Target, a bacterial YHS domain-containing protein (residues written without a prefix): MADPILNECINPTCPFSGKPVEPDSLTFYRGHTVGFCNPGCRDKFAANPDEFPDAKALFDDHIGDTFE

Starting antibody Fv (heavy chain H:, light chain L:, each numbered sequentially): VH: QVQLQQSGPRLVRPSQTLSLTCAISGDSISKAWASSSWIRQSPSRGLEWLGQTSLGIRWVNDYAVSVKSRITVNPDTSRNQFTLQLNSVTPEDTALYYCARRVPSSPTPPKSYWGQGTLVTVSS VL: QSALTQPASVSGSPGQSITISCTGTSSDIGGYDYVSWYQQHPDKAPKVLLYDVSKRLSGVSSRFSGSKSGNTASLTISGLQAEDQADYHCSSSTSSKTRVFGGGTKLTVL

Predicted starting complex, target first:
């Protein structure tokens, strides 16, 4: 599997902290490159996205193209 | 309050480039997690999502396969607007064109906004 | 041709329930839970009713409900009312990072 690429990251800020995404803190989520403010946040989300429903919802809504 | 105002020509000749602009007020085009898209509607094909732009680390563009070779969606941060360019139009591109913007708002549902629509006719 | 298949028309009487189907593939509806439903009255822009398969936007009546099974999503409208007469569209995200719409369904309330 190819490494995630920073320029393909779909979010500018970490869903946990609101801080900028760092290049060492990327992963794949549902076919998209997503990013976090540090490796700890990346690792905890990647291990079990379902434990973090607010972060998951933010990615899912961004990917899902929902409108109000 | 966010509003989208569309502008652009209503008649375009075949083989020309269709250019439309969507100006955003009440919000920044560079807002984190937001996306800005173009959608068109015609009697023969219904609603068609054409493409979008959003700001990740860089501006990320996604385009529908059917128009990918002819389409460009450009953000303009200095004017707080985004544009559609569709090259080499044919009568099949005649449609009502909408711009739309989605702003995520966890834990509440995302907010969506639509422009007023621009009916574009491609005809000789 | 639409990427998602909807019936061209459905009809019902006031007080009845109706269901509108939206069928795609494992690359869109079957693979993701990002189905949205739109209501469109004549000469108006579409308005989102449901997102993420079954979630209603604020102010949308509980008479509207959504579900999916396999590659088919469904919009159910219970207790039909005259104002429900409109076109209804479905949409889904795809594995190609695009969005697709169904062809639309005209609902007539008789």
């Amino acid at each position: 599997m190819a490494d995630p690429i920073l320029n393909e990251c779909i979010n500018p800020t970490c869903p946990f902290s609101g801080k900028p995404v760092e290049p060492d803190s990327l992963t794949f989520y549902r076919g998209h490159t997503v990013g976090f403010c540090n490796p700890g946040c990346r690792d905890k989300f990647a291990a079990n996205p379902d434990e973090f429903p607010d972060a998951k919802a933010l990615f899912d809504d961004h990917i899902g193209d929902t409108f109000e | 309050q966010v509003q989208l105002q569309q502008s652009g020509p209503r008649l375009v000749r075949p083989s020309q480039t269709l250019s439309l602009t969507c100006a955003i007020s009440g919000d920044s085009i560079s807002k984190a997690w937001a996306s800005s898209s173009w959608i068109r509607q015609s009697p023969s094909r219904g609603l068609e999502w054409l493409g979008q732009t959003s700001l990740g680390i860089r501006w990320v563009n996604d385009y529908a396969v059917s128009v990918k070779s002819r389409i460009t969606v450009n953000p303009d941060t200095s004017r707080n607007q985004f544009t559609l360019q569709l090259n080499s139009v044919t009568p099949e591109d005649t449609a009502l064109y909408y711009c739309a913007r989605r702003v995520p708002s966890s834990p509440t549902p995302p907010k969506s906004y639509w422009g007023q629509g621009t009916l574009v006719t491609v005809s000789s | 041709q639409s990427a998602l298949t909807q019936p061209a028309s459905v009809s019902g009487s006031p007080g009845q329930s109706i269901t509108i189907s939206c069928t795609g593939t494992s690359s869109d509806i079957g693979g993701y839970d990002y189905v949205s439903w739109y209501q469109q009255h004549p000469d108006k822009a579409p308005k989102v009713l449901l997102y993420d398969v079954s979630k209603r936007l604020s102010g949308v009546s509980s008479r509207f409900s959504g579900s999916k099974s396999g590659n088919t999503a469904s919009l159910t409208i219970s207790g039909l009312q005259a104002e429900d007469q409109a076109d209804y569209h479905c949409s889904s995200s795809t594995s190609s990072k695009t969005r697709v719409f169904g062809g639309g369904t005209k609902l007539t309330v008789l």

Binding was never measured; every structure and outcome here is a computed prediction.

## Step 1: H:Val60 and L:Leu57

Combining H:p.Val60Thr with L:p.Leu57Phe seems to diminish predicted affinity. H:Val60, in CDR-H2, only grazes target Asn7 and Cys9, and L:Leu57, in CDR-L2, has no consistent partner. The variant cannot be placed reliably, so contacts offer no explanation. The start remains the running best.

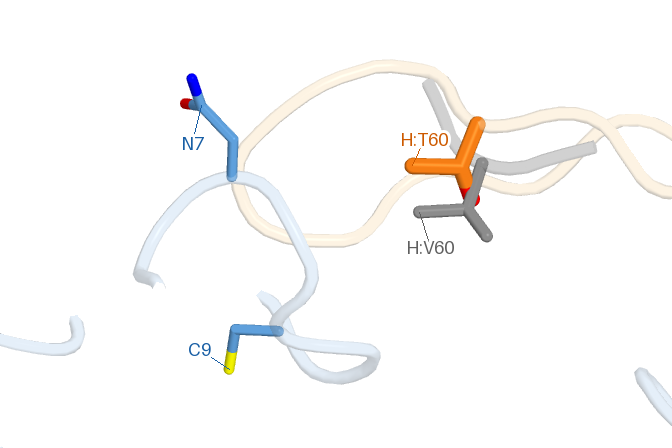
H:p.Val60Thr near target Asn7 and Cys9, with the old side chain gray, the new one orange and target residues blue. Dashes in these pictures mark polar contacts in a single prediction; the text counts only contacts that most of the models share.

## Step 2: H:Pro109 and L:Leu57

Predicted binding after H:p.Pro109Asp and L:p.Leu57Pro: reduced. Neither original residue touches the target consistently, and the variant's placement is uncertain. Proline restricts the backbone, so removing one from CDR-H3 and adding one to CDR-L2 may reshape these loops.

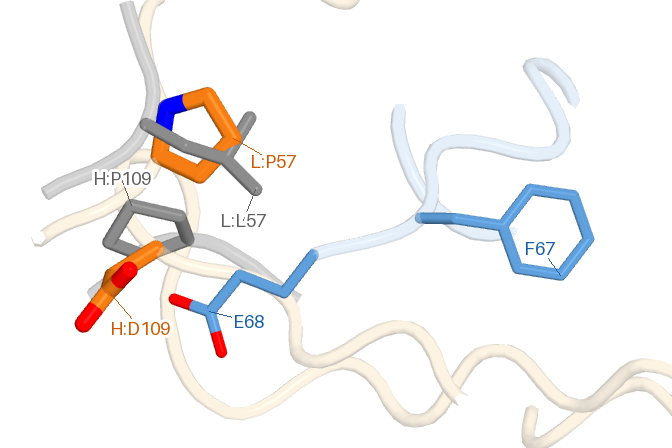
L:p.Leu57Pro and H:p.Pro109Asp overlaid on the earlier pose, with target Phe67 and Glu68.

## Step 3: H:Pro104 and L:Asp52

The form carrying H:p.Pro104Ala and L:p.Asp52Gln is predicted to perform far better than the running best. L:Asp52 holds a negative charge near target Asp61; neutral glutamine instead hydrogen-bonds to Asp61 and rests against Asp60, plausibly relieving repulsion. In CDR-H3, H:Pro104 only brushes Leu58 and His62, whereas alanine packs against Asp61 and His62.

Elsewhere, H:Ser106 gains hydrogen bonds to Asp54, while H:Trp33 loses a backbone hydrogen bond with His62. The credit cannot be divided, and both changes carry forward.

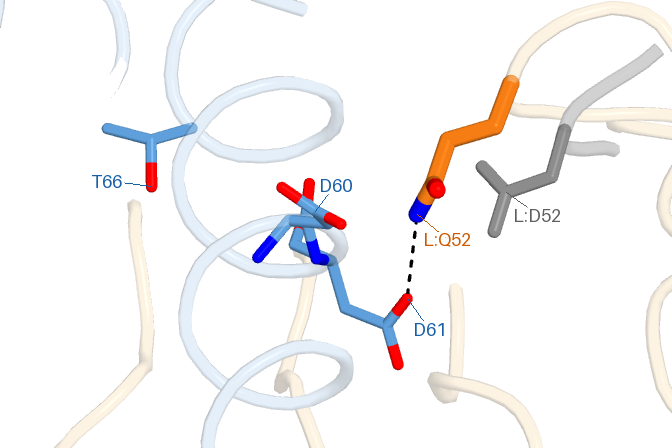
L:p.Asp52Gln with target Asp60, Asp61 and Thr66.

## Step 4: H:Trp33 and H:Ser37

If you make H:p.Trp33Ser and H:p.Ser37Tyr, predicted binding goes down. H:Trp33, in CDR-H1, spans a target loop (Asn11, Pro15) and helix (Leu58, Phe59, His62) and hydrogen-bonds to Thr13. Serine meets only Asp61, and the pose shifts. H:Tyr37 reaches Phe67, which apparently cannot replace the tryptophan's broad packing.

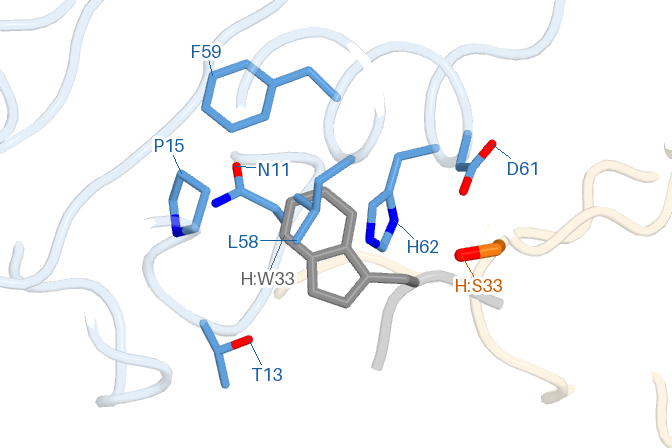
H:p.Trp33Ser with target Asn11, Thr13, Pro15, Leu58, Phe59, Asp61 and His62.

## Step 5: H:Trp33 and L:Lys97

Modelled binding after H:p.Trp33Tyr and L:p.Lys97Asn is on par with that of the running best. Tyrosine keeps the tryptophan's packing partners except Pro15 and hydrogen-bonds to Asn11 and the Thr13 backbone, suggesting that another aromatic ring can serve. L:Asn97 gives up lysine's contacts with target Gly31 and His32. Neither change is kept.

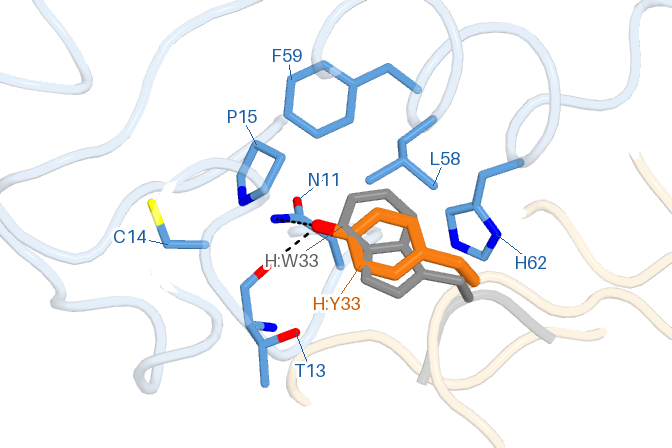
H:p.Trp33Tyr with target Asn11, Thr13, Pro15, Leu58, Phe59 and His62.

## Step 6: H:Gln52 and H:Pro107

The H:p.Gln52Arg and H:p.Pro107Gly pair is neutral for predicted affinity. H:Gln52 lies against Thr66 and Phe67 and bonds to the latter's backbone; arginine merely skims His62 and Asp65. H:Gly107 grazes Asp54 as proline does, but neighbouring H:Ser106 loses its hold there. The contacts do not explain why these losses are tolerated, and the running best stands.

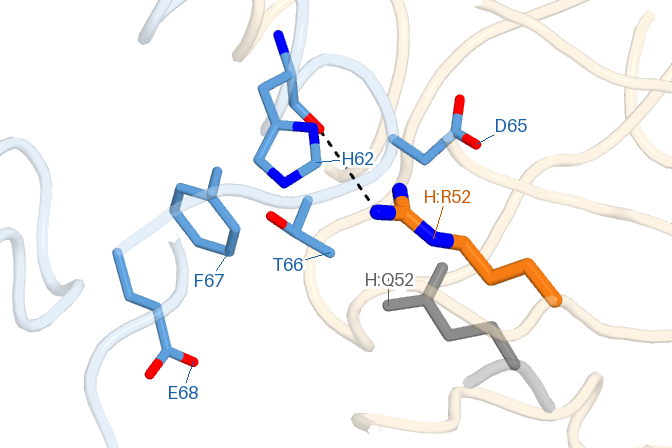
H:p.Gln52Arg with target His62, Asp65, Thr66 and Phe67.

## Step 7: H:Ala32 and H:Trp33

Together, H:p.Ala32Leu and H:p.Trp33Tyr seem to diminish predicted affinity sharply. H:Ala32 sits against target Pro12, and the variant has no dependable pose. Because the tyrosine is tolerated in step 5, suspicion falls on the bulkier leucine, alone or in combination.

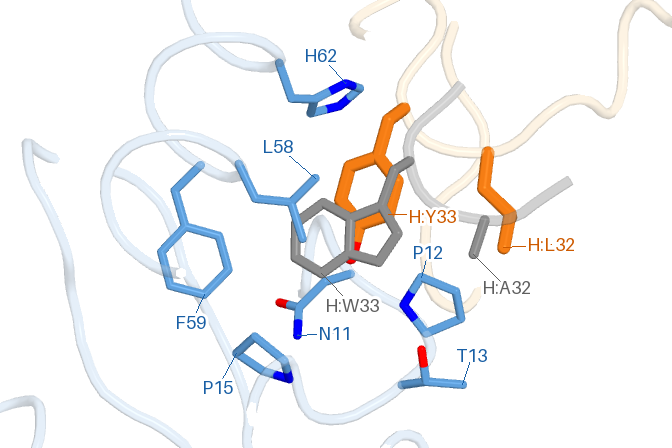
H:p.Ala32Leu and H:p.Trp33Tyr with target residues including Pro12, Thr13 and His62.

## Step 8: H:Gly56 and L:Ser93

Computed binding after H:p.Gly56Tyr and L:p.Ser93Phe: greatly reduced. H:Gly56 skims the target loop from Cys9 to Pro12, and tyrosine adds packing against Ile10 and His62. L:Phe93, like serine, makes only glancing contact. Meanwhile L:Tyr34 loses its Asp60 hydrogen bond and Arg30 packing, and H:Ile57 leaves Val21, so the rings may disturb more than they add.

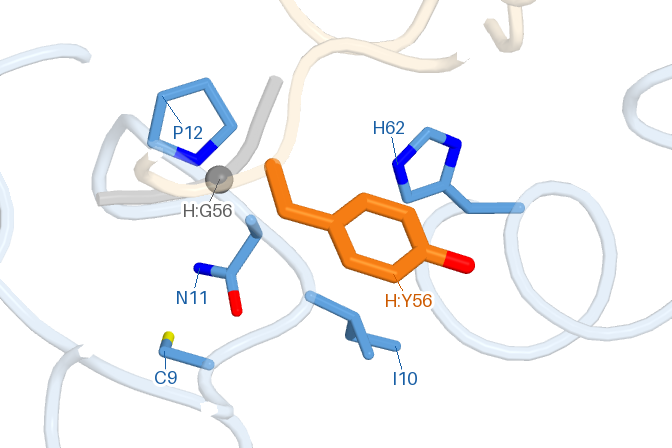
H:p.Gly56Tyr with target Cys9 through Pro12 and His62.

## Step 9: L:Tyr34 and L:Ser93

The form with L:p.Tyr34Phe and L:p.Ser93Trp is predicted to perform worse than the running best. L:Tyr34, in CDR-L1, contacts Arg30, Asp60, Ile63 and Gly64 and hydrogen-bonds to Asp60. Phenylalanine lacks the hydroxyl and retains only Gly64. L:Trp93 gains packing against Phe67 and Glu68, apparently too little to compensate.

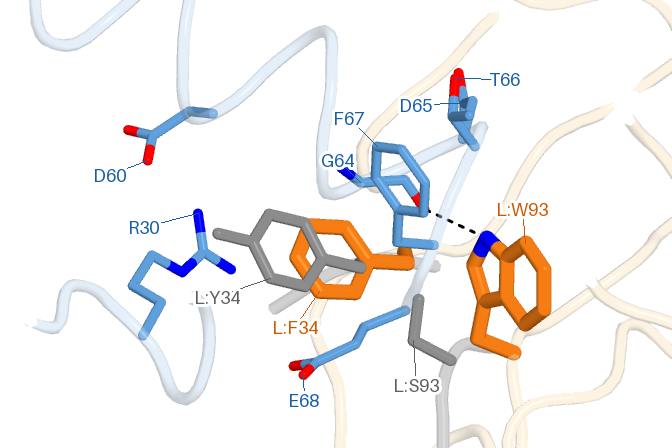
L:p.Tyr34Phe and L:p.Ser93Trp with target Arg30, Asp60 and Gly64 through Glu68.

## Step 10: H:Ser106 and L:Arg99

If you make H:p.Ser106Ile and L:p.Arg99Asn, modelled binding goes down. Isoleucine fits against helical Asp54, Ala57 and Leu58 but forfeits serine's hydrogen bonds to Asp54. L:Asn99, in CDR-L3, loses arginine's Glu68 salt bridge, Phe67 packing and bond to the Gly64 backbone. Either set of losses could be responsible.

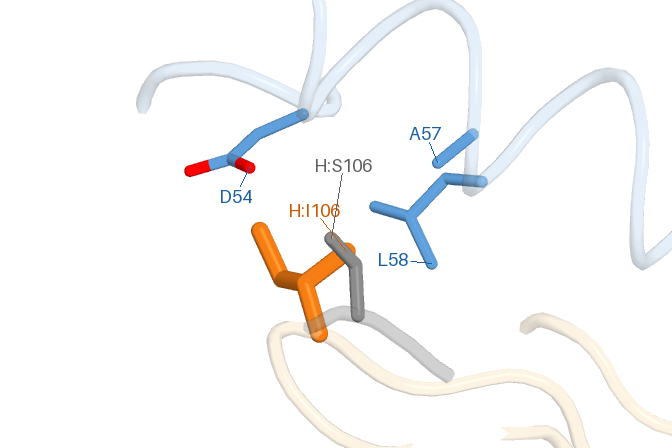
H:p.Ser106Ile with target Asp54, Ala57 and Leu58.

## Step 11: H:Ser105 and L:Arg99

Predicted binding after H:p.Ser105Tyr and L:p.Arg99Glu is worse than that of the running best. The binder adopts a different pose, with H:Tyr105 against Pro12, whereas serine brushes Leu58 and Asp61. L:Glu99 keeps none of arginine's contacts, and its negative charge probably suits the target's acidic tail poorly.

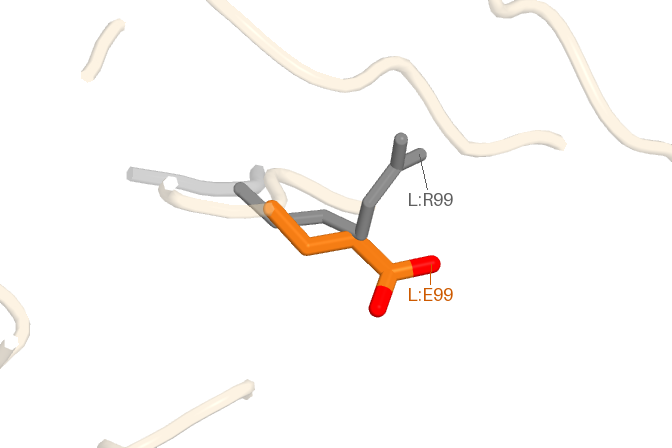
L:p.Arg99Glu with the old binder overlaid on the new pose and no target residue near enough to draw.

## Step 12: H:Trp33 and H:Pro107

The H:p.Trp33Asn and H:p.Pro107His pair greatly reduces predicted affinity. No trustworthy pose emerges. H:Pro107 has only a light touch on Asp54, so the likelier cause is the small, polar asparagine replacing a ring that spans loop and helix.

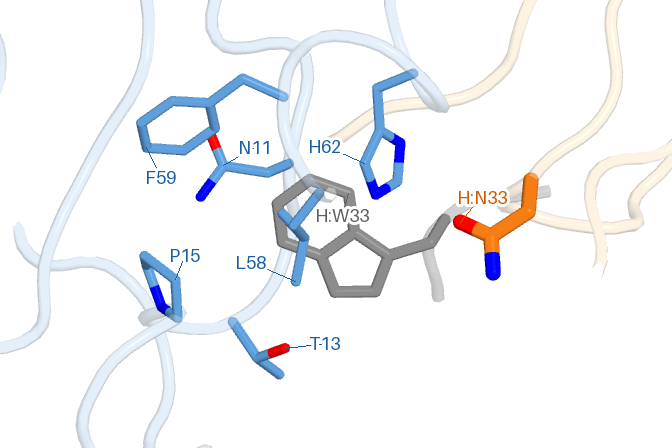
H:p.Trp33Asn with target Asn11, Thr13, Pro15, Leu58, Phe59 and His62.

## Step 13: H:Ala32 and L:Ser91

Pairing H:p.Ala32Leu with L:p.Ser91Asp seems to diminish computed affinity severely. Leucine still meets Pro12, while L:Asp91 loses serine's faint contact with Glu68 and L:Tyr38 loses its hydrogen bond there. These modest differences hardly explain the drop. Repulsion from Glu68 may contribute, as may the leucine shared with step 7.

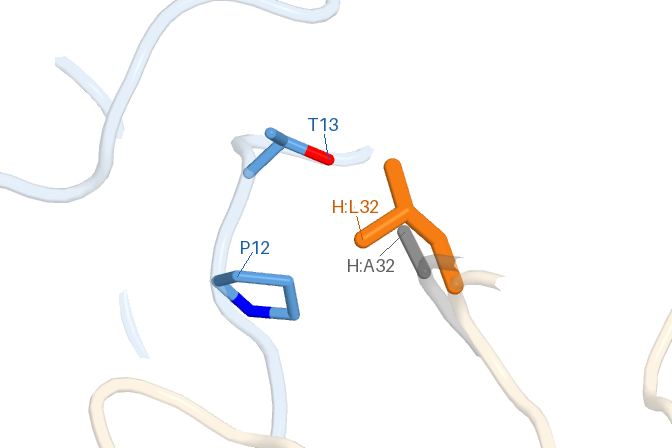
H:p.Ala32Leu with target Pro12 and Thr13.

## Step 14: H:Gly56 and L:Ser93

Predicted binding after H:p.Gly56Arg and L:p.Ser93Arg: improved. Both positions go from glancing contact to gripping the target's tail. H:Arg56 forms a salt bridge with Glu68, bonds to the Thr66 backbone and lies against Ile10 and Thr66. L:Arg93 hydrogen-bonds to the backbones of Ile63, Phe67 and Glu68 and packs against Phe67.

The pose shifts, giving H:Ser35 and H:Gln52 hydrogen bonds to Asp65 but costing H:Ile57 its backbone bond with Cys9. Flexible, positive hydrogen-bond donors seem to suit this acidic region better than the rings of step 8. Both changes carry forward, their separate contributions unknown.

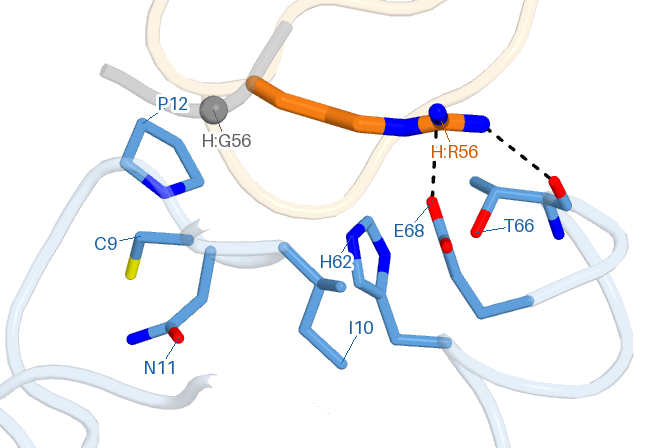
H:p.Gly56Arg with target residues including Ile10, Thr66 and Glu68.

## Step 15: L:Lys97 and L:Arg99

The form bearing L:p.Lys97Val and L:p.Arg99Val is predicted to perform far worse than the running best. Both long side chains now rest on Phe67, and neither valine keeps a lasting contact. H:Gln52 and H:Asp62 also leave Phe67, and the H:Arg56 salt bridge breaks. Losing reach and positive charge probably loosens the hold on the tail.

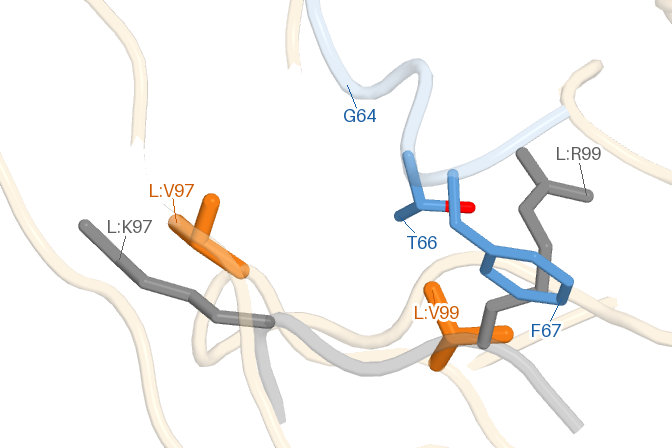
L:p.Lys97Val and L:p.Arg99Val with target Gly64, Thr66 and Phe67.

## Step 16: H:Trp33 and L:Gln52

If you make H:p.Trp33Ser and L:p.Gln52Arg, expected binding falls steeply. L:Gln52 hydrogen-bonds to Asp61, and arginine could in principle pair with that acid, but the variant's pose is too uncertain to tell. As in steps 4 and 12, the missing aromatic ring is a plausible cause.

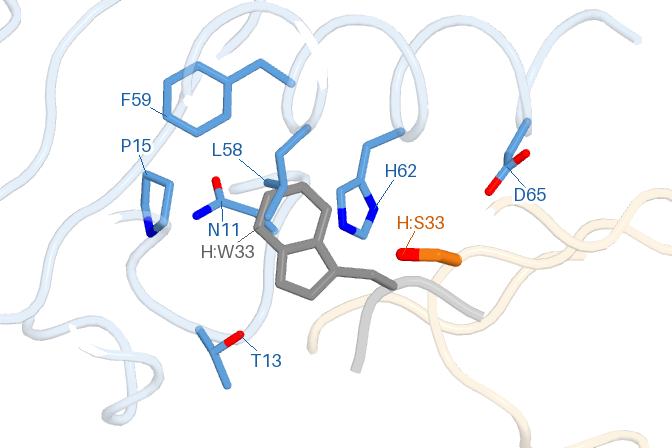
H:p.Trp33Ser with target residues including Thr13, Pro15, Phe59 and His62.

## Step 17: H:Gln52 and L:Arg93

The H:p.Gln52Leu and L:p.Arg93Gly pair reduces predicted affinity. Leucine trades glutamine's Asp65 backbone bond and Phe67 contact for packing against Thr66. Glycine loses arginine's hydrogen bonds and only brushes the tail. H:Arg56 also loses its bonds to Thr66 and Glu68, suggesting that these polar contacts support one another. Neither change is kept.

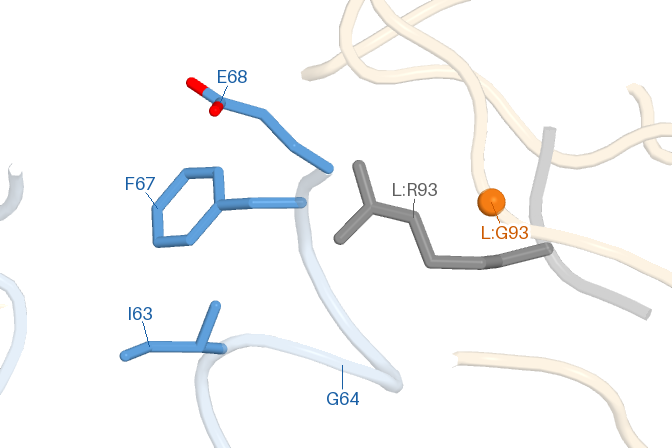
L:p.Arg93Gly with target Ile63, Gly64, Phe67 and Glu68.

## What the predictions favor

The best design overall carries H:p.Gly56Arg, H:p.Pro104Ala, L:p.Asp52Gln and L:p.Ser93Arg. It is predicted to bind far better than the start, with a confidently modelled interface.

Its sequence: VH: QVQLQQSGPRLVRPSQTLSLTCAISGDSISKAWASSSWIRQSPSRGLEWLGQTSLRIRWVNDYAVSVKSRITVNPDTSRNQFTLQLNSVTPEDTALYYCARRVASSPTPPKSYWGQGTLVTVSS VL: QSALTQPASVSGSPGQSITISCTGTSSDIGGYDYVSWYQQHPDKAPKVLLYQVSKRLSGVSSRFSGSKSGNTASLTISGLQAEDQADYHCSSRTSSKTRVFGGGTKLTVL

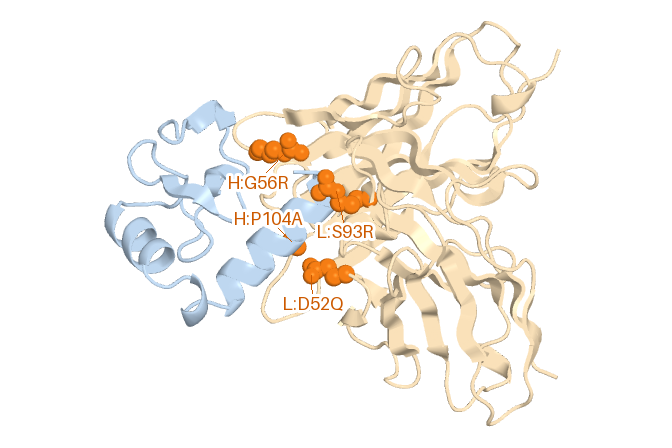
The final complex, with the target pale blue, the binder pale orange and side chains that differ from the start as orange spheres.

Between the target's loop and helix, the predictions favor a large aromatic residue, H:Trp33 or possibly tyrosine, beside a small H:Ala32 on Pro12. Along the acidic helix they favor hydrogen-bond donors: H:Ser106 for Asp54, L:Tyr34 for Asp60 and L:Gln52 for Asp61, which also pairs with H:Arg102 and packs against H:Ala104. At the tail they favor long, positive side chains, with H:Arg56 meeting Glu68, L:Arg93 bonding to the backbone, and L:Lys97 and L:Arg99 resting on Phe67.

Because the changes come in pairs, warnings about single positions are inferences. The predictions argue against a small polar replacement for H:Trp33, leucine in place of H:Ala32, aromatic rings in place of H:Arg56 and L:Arg93, shortening the basic residues around Phe67, and negative charge facing Asp61 or Glu68.